How can a small helical binder grip a surface that mixes greasy side chains, exposed backbone and charge? That was the problem posed by P27, a putative phage terminase small subunit from Hyphomicrobiales. The site offered a helical stretch around R71, I74 and A75, strands bearing Y80, E82 and L88, and another helix carrying F94.

The target sequence: MKHTAGRKATPQPIADAIRTVPQPPKHFPPAAKAEWKRVMPVLVERRVISVADLHAVERFCEAAADIVDARAAIAQYGAYVENRLGELKRNPAFATLREATGESRRWAAELGLSPSSRSRAGVHEDQDADDDSPLSM

The starting binder, with 63 residues in two helices: MDEERARRLEIERRNLEAYLRMYREKKEKHPGDEEYQANADEALRLTREFLAEVLAEEAELAQ

Backbone model:
Amino acid sequence: MKHTAGRKATPQPIADAIRTVPQPPKHFPPAAKAEWKRVMPVLVERRVISVADLHAVERFCEAAADIVDARAAIAQYGAYVENRLGELKRNPAFATLREATGESRRWAAELGLSPSSRSRAGVHEDQDADDDSPLSM
Amino acid sequence: MDEERARRLEIERRNLEAYLRMYREKKEKHPGDEEYQANADEALRLTREFLAEVLAEEAELAQ
């Protein structure tokens, strides 16, 4: 196996790119279907995915739904939950959240799905040099 | 879509803030329990991290 470079570039159009937006998988939860409807038109227009790549879009959309579900679970039950023995145990949704966030980033990079955050970072970088001193990160 | 996200973030923020108070209280009520203290400290750390993310997202929506 060979990699042409150690960095990932924006995906390029491919010869076998799909030309129409396929329906999302029938069993997608609502958040995954919403994400599919948001990103698939962009990917099809850019000619950057084939039928063989649909599983990657599916995983990206599933990660988005998992993030929503994990955040809701943490907000509802807390980061740690007492069990019947009175012990504080970590909410398993935190592991789900971190894994889904990692999956979302990985698949977004593979699919070239971060144009809005790149565009926003560029615009804000100009403005951030003036006024914004966010130390959150 | 953005309205639902904003509502979700508000609920998350309020709940996370309430959990910060709760974990501090639970920690105080278990003096000498080193394992409980460590878990409560980790709960506080994770809750603060998550709250910081929610606050950042709320700030983005306000733009």
């Amino acid at each position: 196996m060979k990699h042409t470079a150690g960095r990932k570039a924006t995906p390029q159009p491919i010869a076998d790119a799909i030309r129409t937006v396929p329906q999302p998988p029938k069993h997608f939860p609502p958040a995954a279907k919403a994400e599919w409807k948001r990103v698939m038109p962009v990917l099809v227009e850019r000619r950057v995915i084939s039928v063989a790549d649909l599983h990657a879009v599916e995983r990206f959309c599933e990660a988005a739904a998992d993030i929503v579900d994990a955040r809701a679970a943490i907000a509802q039950y807390g980061a740690y939950v007492e069990n019947r023995l009175g012990e504080l145990k970590r909410n398993p949704a935190f592991a789900t959240l971190r894994e889904a966030t990692g999956e979302s980033r990985r698949w977004a990079a593979e699919l070239g799905l971060s144009p809005s955050s790149r565009s926003r970072a560029g615009v804000h970088e100009d403005q951030d040099a003036d006024d914004d001193s966010p130390l959150s990160m | 879509m953005d309205e639902e996200r904003a509502r979700r973030l508000e609920i998350e923020r309020r709940n996370l803030e309430a959990y910060l108070r709760m974990y501090r209280e639970k920690k105080e009520k278990h003096p000498g329990d080193e394992e409980y203290q460590a878990n409560a400290d980790e709960a506080l750390r994770l809750t603060r991290e998550f709250l910081a993310e929610v606050l950042a997202e709320e700030a983005e929506l306000a733009q």

Every structure here, and every gain, loss or tie, was computed rather than measured. Residues named with numbers above 63 belong to the target, and the rest to the binder. Each candidate was compared with the baseline, the best design up to that point.

L46->Q + F50->N was probably a much worse binder. In the second helix, L46 had rested against the target's F94, and F50 against R71 and I74. The glutamine only grazed A79, the asparagine found no lasting partner, and the binder shifted. Putting two polar amides against a largely greasy patch was the likely cost.

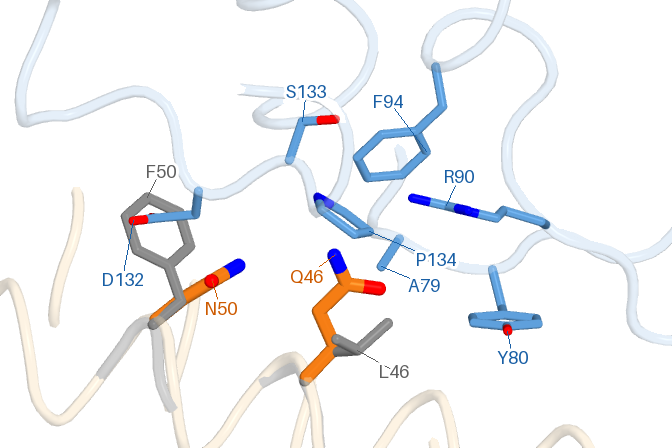
L46->Q + F50->N near target A79, Y80 and F94, with the old binder laid onto the new pose, old side chains in gray, new ones in orange and target residues in blue. Dashes in these pictures mark polar contacts in a single prediction; the text goes by what most predictions agree on, which may be fewer bonds.

For R8->K + F50->A, the call on predicted binding was roughly flat. The first-helix contact from R8 to V68 vanished, as did those of F50. The binder shifted, however, bringing L16 against A75 and forming salt bridges from E42 to R90 and E60 to R120. These may have compensated, so the phenylalanine was not indispensable.

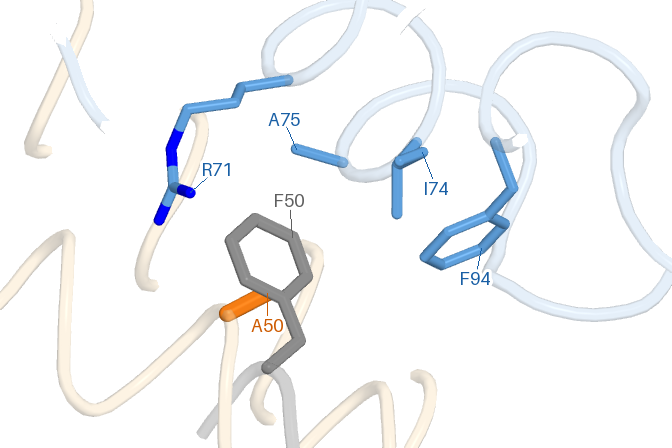
F50->A beside target R71, I74, A75 and F94.

E57->A + E60->G was about neutral for modelled binding. E57 gave up its salt bridge to R71, while position 60 had no steady partner before or after. That bridge apparently contributed little.

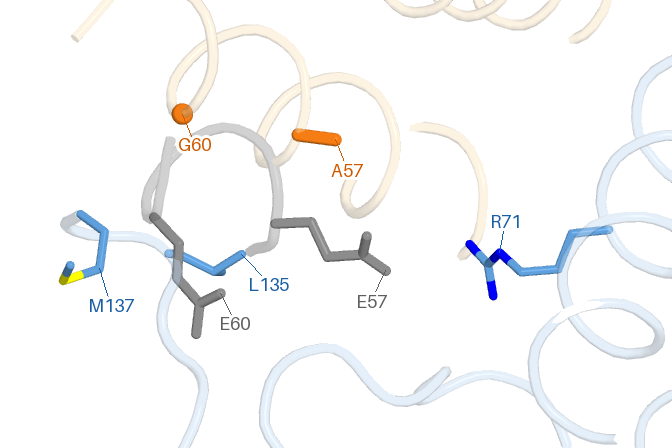
E57->A + E60->G with target R71, L135 and M137.

Under E42->S + Q63->M, the predicted interface became neither much stronger nor much weaker. Although the pose moved, serine still met Y80 as glutamate had, and the binder's last residue stayed free. Position 42 seemed not to need its charge.

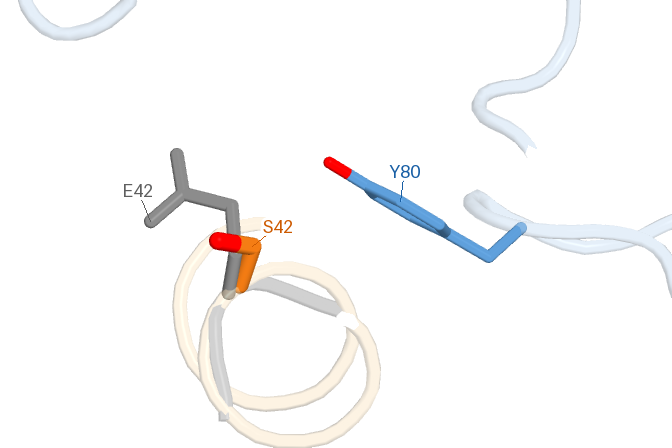
E42->S beside target Y80, with the old binder laid onto the new pose.

N15->L + A43->L was probably a far poorer binder. N15 had hydrogen-bonded to the backbone of A75, which a leucine side chain cannot do, and little A43 had sat against Y80. The new complex could not be placed reliably, leaving a lost bond and crowding as possible causes.

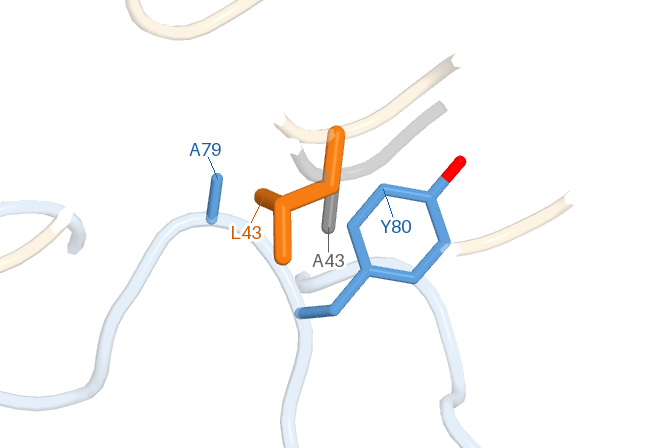
A43->L beside target A79 and Y80.

With A43->G + F50->L, predicted binding went sharply down, again without a trustworthy structure. Glycine removed the methyl group that met Y80 and tends to loosen helices. Since position 50 had tolerated alanine, suspicion fell more on the glycine, though the pair could not prove it.

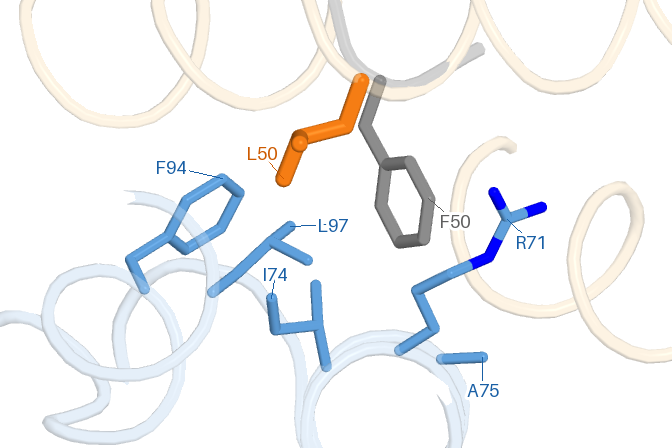
F50->L near target R71, I74 and F94, with the variant laid onto the earlier pose.

A43->W + F50->E was a large computed loss, and its binding mode was uncertain. Tryptophan may have overfilled the space beside Y80, and glutamate put a charge where a ring had met I74. Either could have been enough.

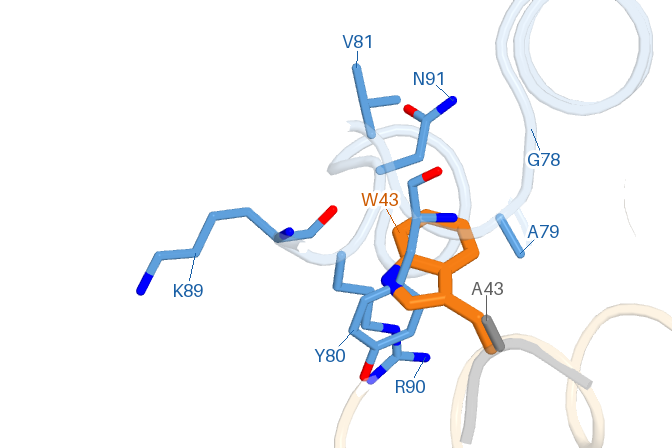
A43->W among target A79, Y80 and R90, with the variant laid onto the earlier pose.

Under R8->K + A40->E, the interface was expected to be far weaker, and no dependable pose emerged. R8 had touched V68, while A40 had only brushed L88. The same lysine had appeared in a neutral candidate, which pointed tentatively to the larger, charged glutamate beside that leucine.

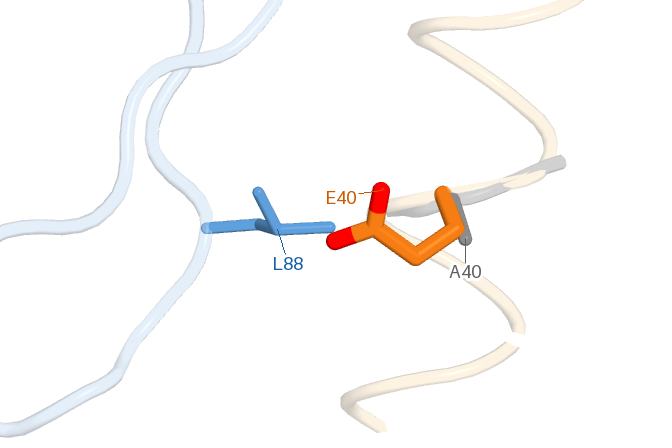
A40->E beside target L88, with the variant laid onto the earlier pose.

H30->K + A43->Y was likely a much worse binder, with no credible placement. H30, in the connecting loop, had made only glancing contact with E82. A lysine might have suited that acid, so the bulky ring replacing alanine against Y80 seemed the likelier trouble.

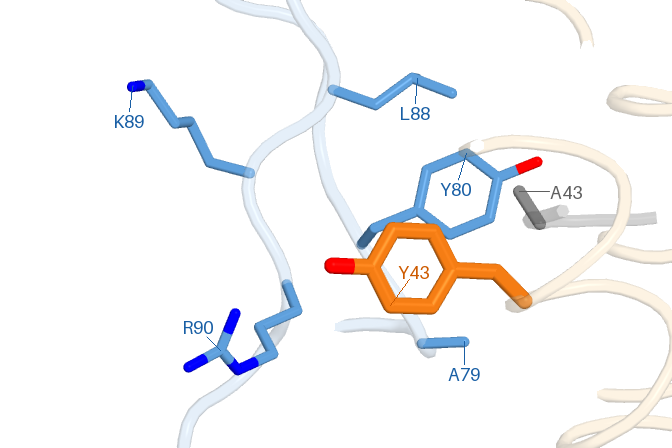
A43->Y among target A79, Y80, L88 and R90.

The computed call for E12->Q + E42->A was essentially flat. Glutamine kept the contact with A75 but let go of R71, and alanine still reached Y80. With the E57 bridge also gone, salt bridges to R71 looked dispensable. The starting design remained the baseline.

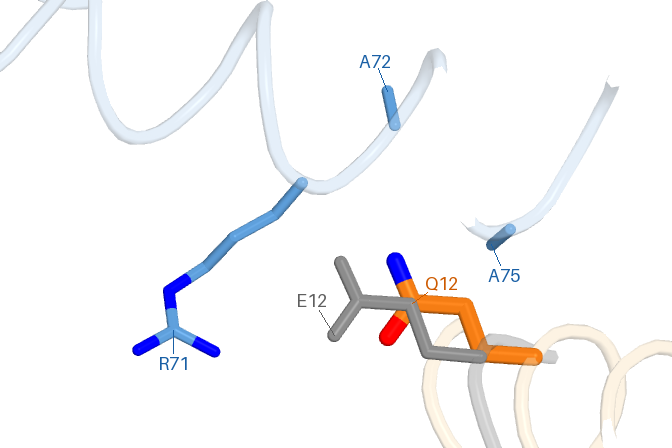
E12->Q beside target R71, A72 and A75.

L16->F + N39->D was a predicted gain. L16 had lacked a steady partner, whereas phenylalanine reached I74 and A75. Aspartate stayed against Y80 and L88 but lost the asparagine's hydrogen bond to the L88 backbone, and elsewhere L46 picked up A79. The added nonpolar contact plausibly drove the gain, although the mutations were not separated. Both entered the baseline.

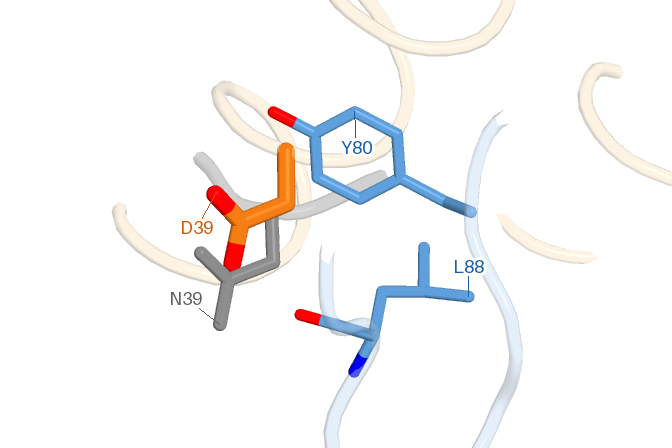
N39->D beside target Y80 and L88.

Under E12->W + E53->Q, the modelled interface became stronger. In this baseline E12 had touched only A75, but tryptophan spread across R71, A72 and A75. A broad ring suits small alanines and the flank of an arginine, which may explain the result. Position 53 merely traded faint contacts with H124 and L135 for one with R71. Both mutations were carried forward.

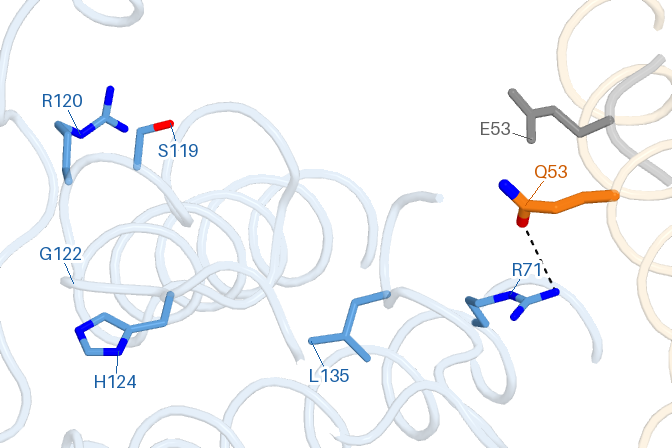
E53->Q with target R71, H124 and L135.

Y23->W + T47->M was probably a far worse binder, and its pose was unresolved. Y23 had leaned on Y80 and hydrogen-bonded to the backbone of A79 and Y80. Tryptophan lacks that hydroxyl, and methionine added length where T47 had just skimmed A79, so either might have spoiled the fit.

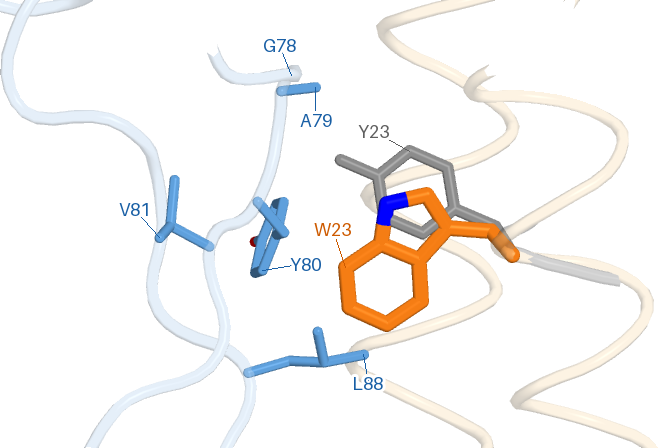
Y23->W near target A79, Y80 and L88, with the variant laid onto the earlier pose.

For T47->I + Q53->N, predicted binding was steeply down, with no reliable model of the complex. The old residues had made only slight contact with A79 and R71, respectively, which did not explain so large a drop. Position 47 may have had little room to grow.

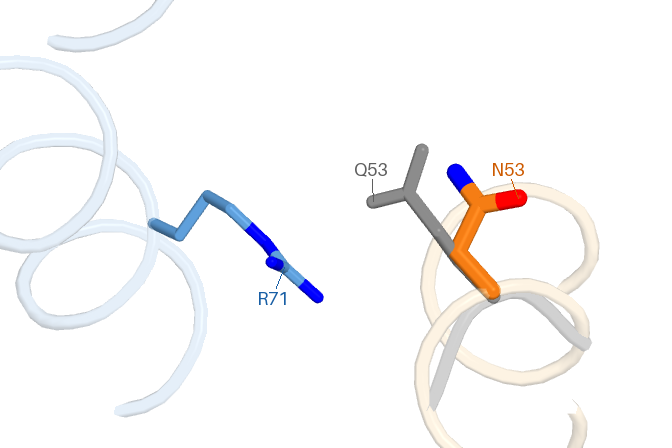
Q53->N beside target R71, with the variant laid onto the earlier pose.

A43->L + Q53->H was a heavy loss in the prediction, and again the binder could not be placed with confidence. Q53 had been marginal at R71, whereas A43 lay directly against Y80. Every candidate that replaced this alanine had fared badly, suggesting a tight fit, though each carried a second mutation.

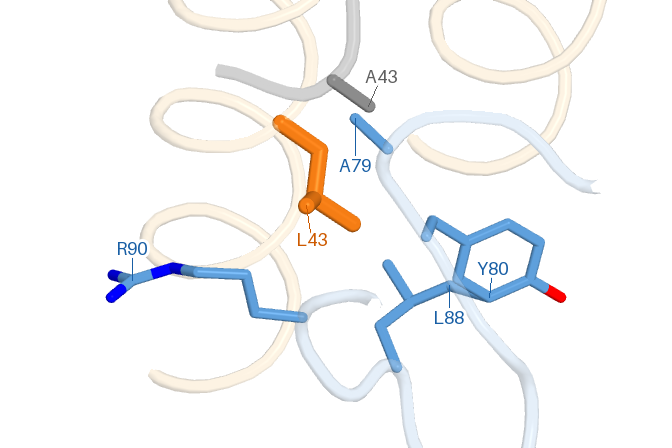
A43->L among target A79, Y80, L88 and R90.

Under Y19->N + Q53->L, the interface was predicted to be stronger. Y19 had lain along Q76, Y77 and G78, hydrogen-bonding to their backbone. The shorter asparagine bonded to the backbone of A75 instead, as N15 lost its own bond there. Leucine turned a faint touch into nonpolar packing with R71 and A121, while E49 gained a hydrogen bond to S133 and contact with L135. The gain may have come from this extension of the interface, though neither mutation was tested alone. Both were kept.

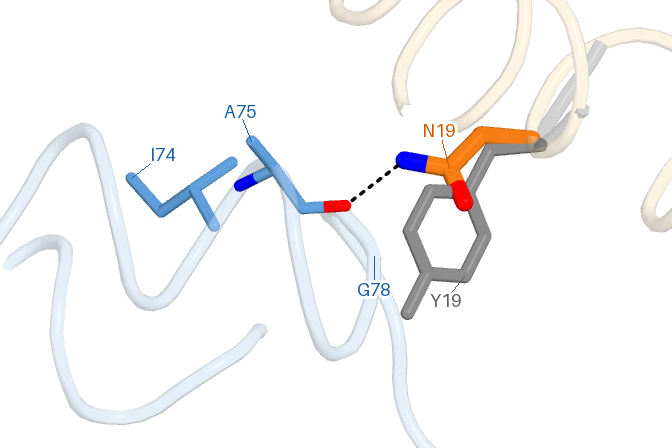
Y19->N near target I74, A75 and G78, with the old binder laid onto the new pose.

That candidate was the best overall. It carried E12->W + L16->F + Y19->N + N39->D + E53->L, had a confidently modelled interface, and was predicted to bind far better than the start.

The final sequence: MDEERARRLEIWRRNFEANLRMYREKKEKHPGDEEYQADADEALRLTREFLALVLAEEAELAQ

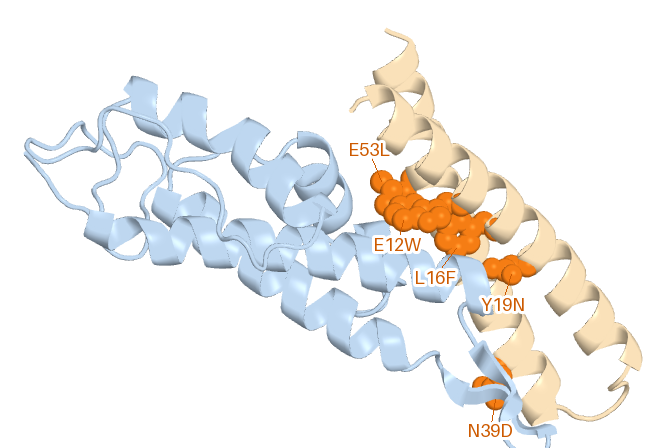
The whole final complex, with the target in pale blue, the binder in pale orange and side chains that differ from the start as orange spheres.

So what did this target want? The predictions favored nonpolar coverage of its helix around R71 to A75, with aromatic rings at binder positions 12 and 16 and leucine at 53. L46 and F50 continued that coverage onto F94. Polar groups fitted where they had specific partners: N19 at the A75 backbone, Y23 at the backbone of A79 and Y80, K26 and Y36 at E82, and E49 at S133. Position 42 was permissive, and salt bridges to R71 seemed optional.

Beside Y80 and L88, the predictions favored keeping things small, with alanine at 43 and probably at 40, and threonine at 47 near A79. With the caution that mutations always came in pairs, they argued against bulk or glycine at 43, glutamate at 40, tryptophan at 23, and making 46 and 50 polar together.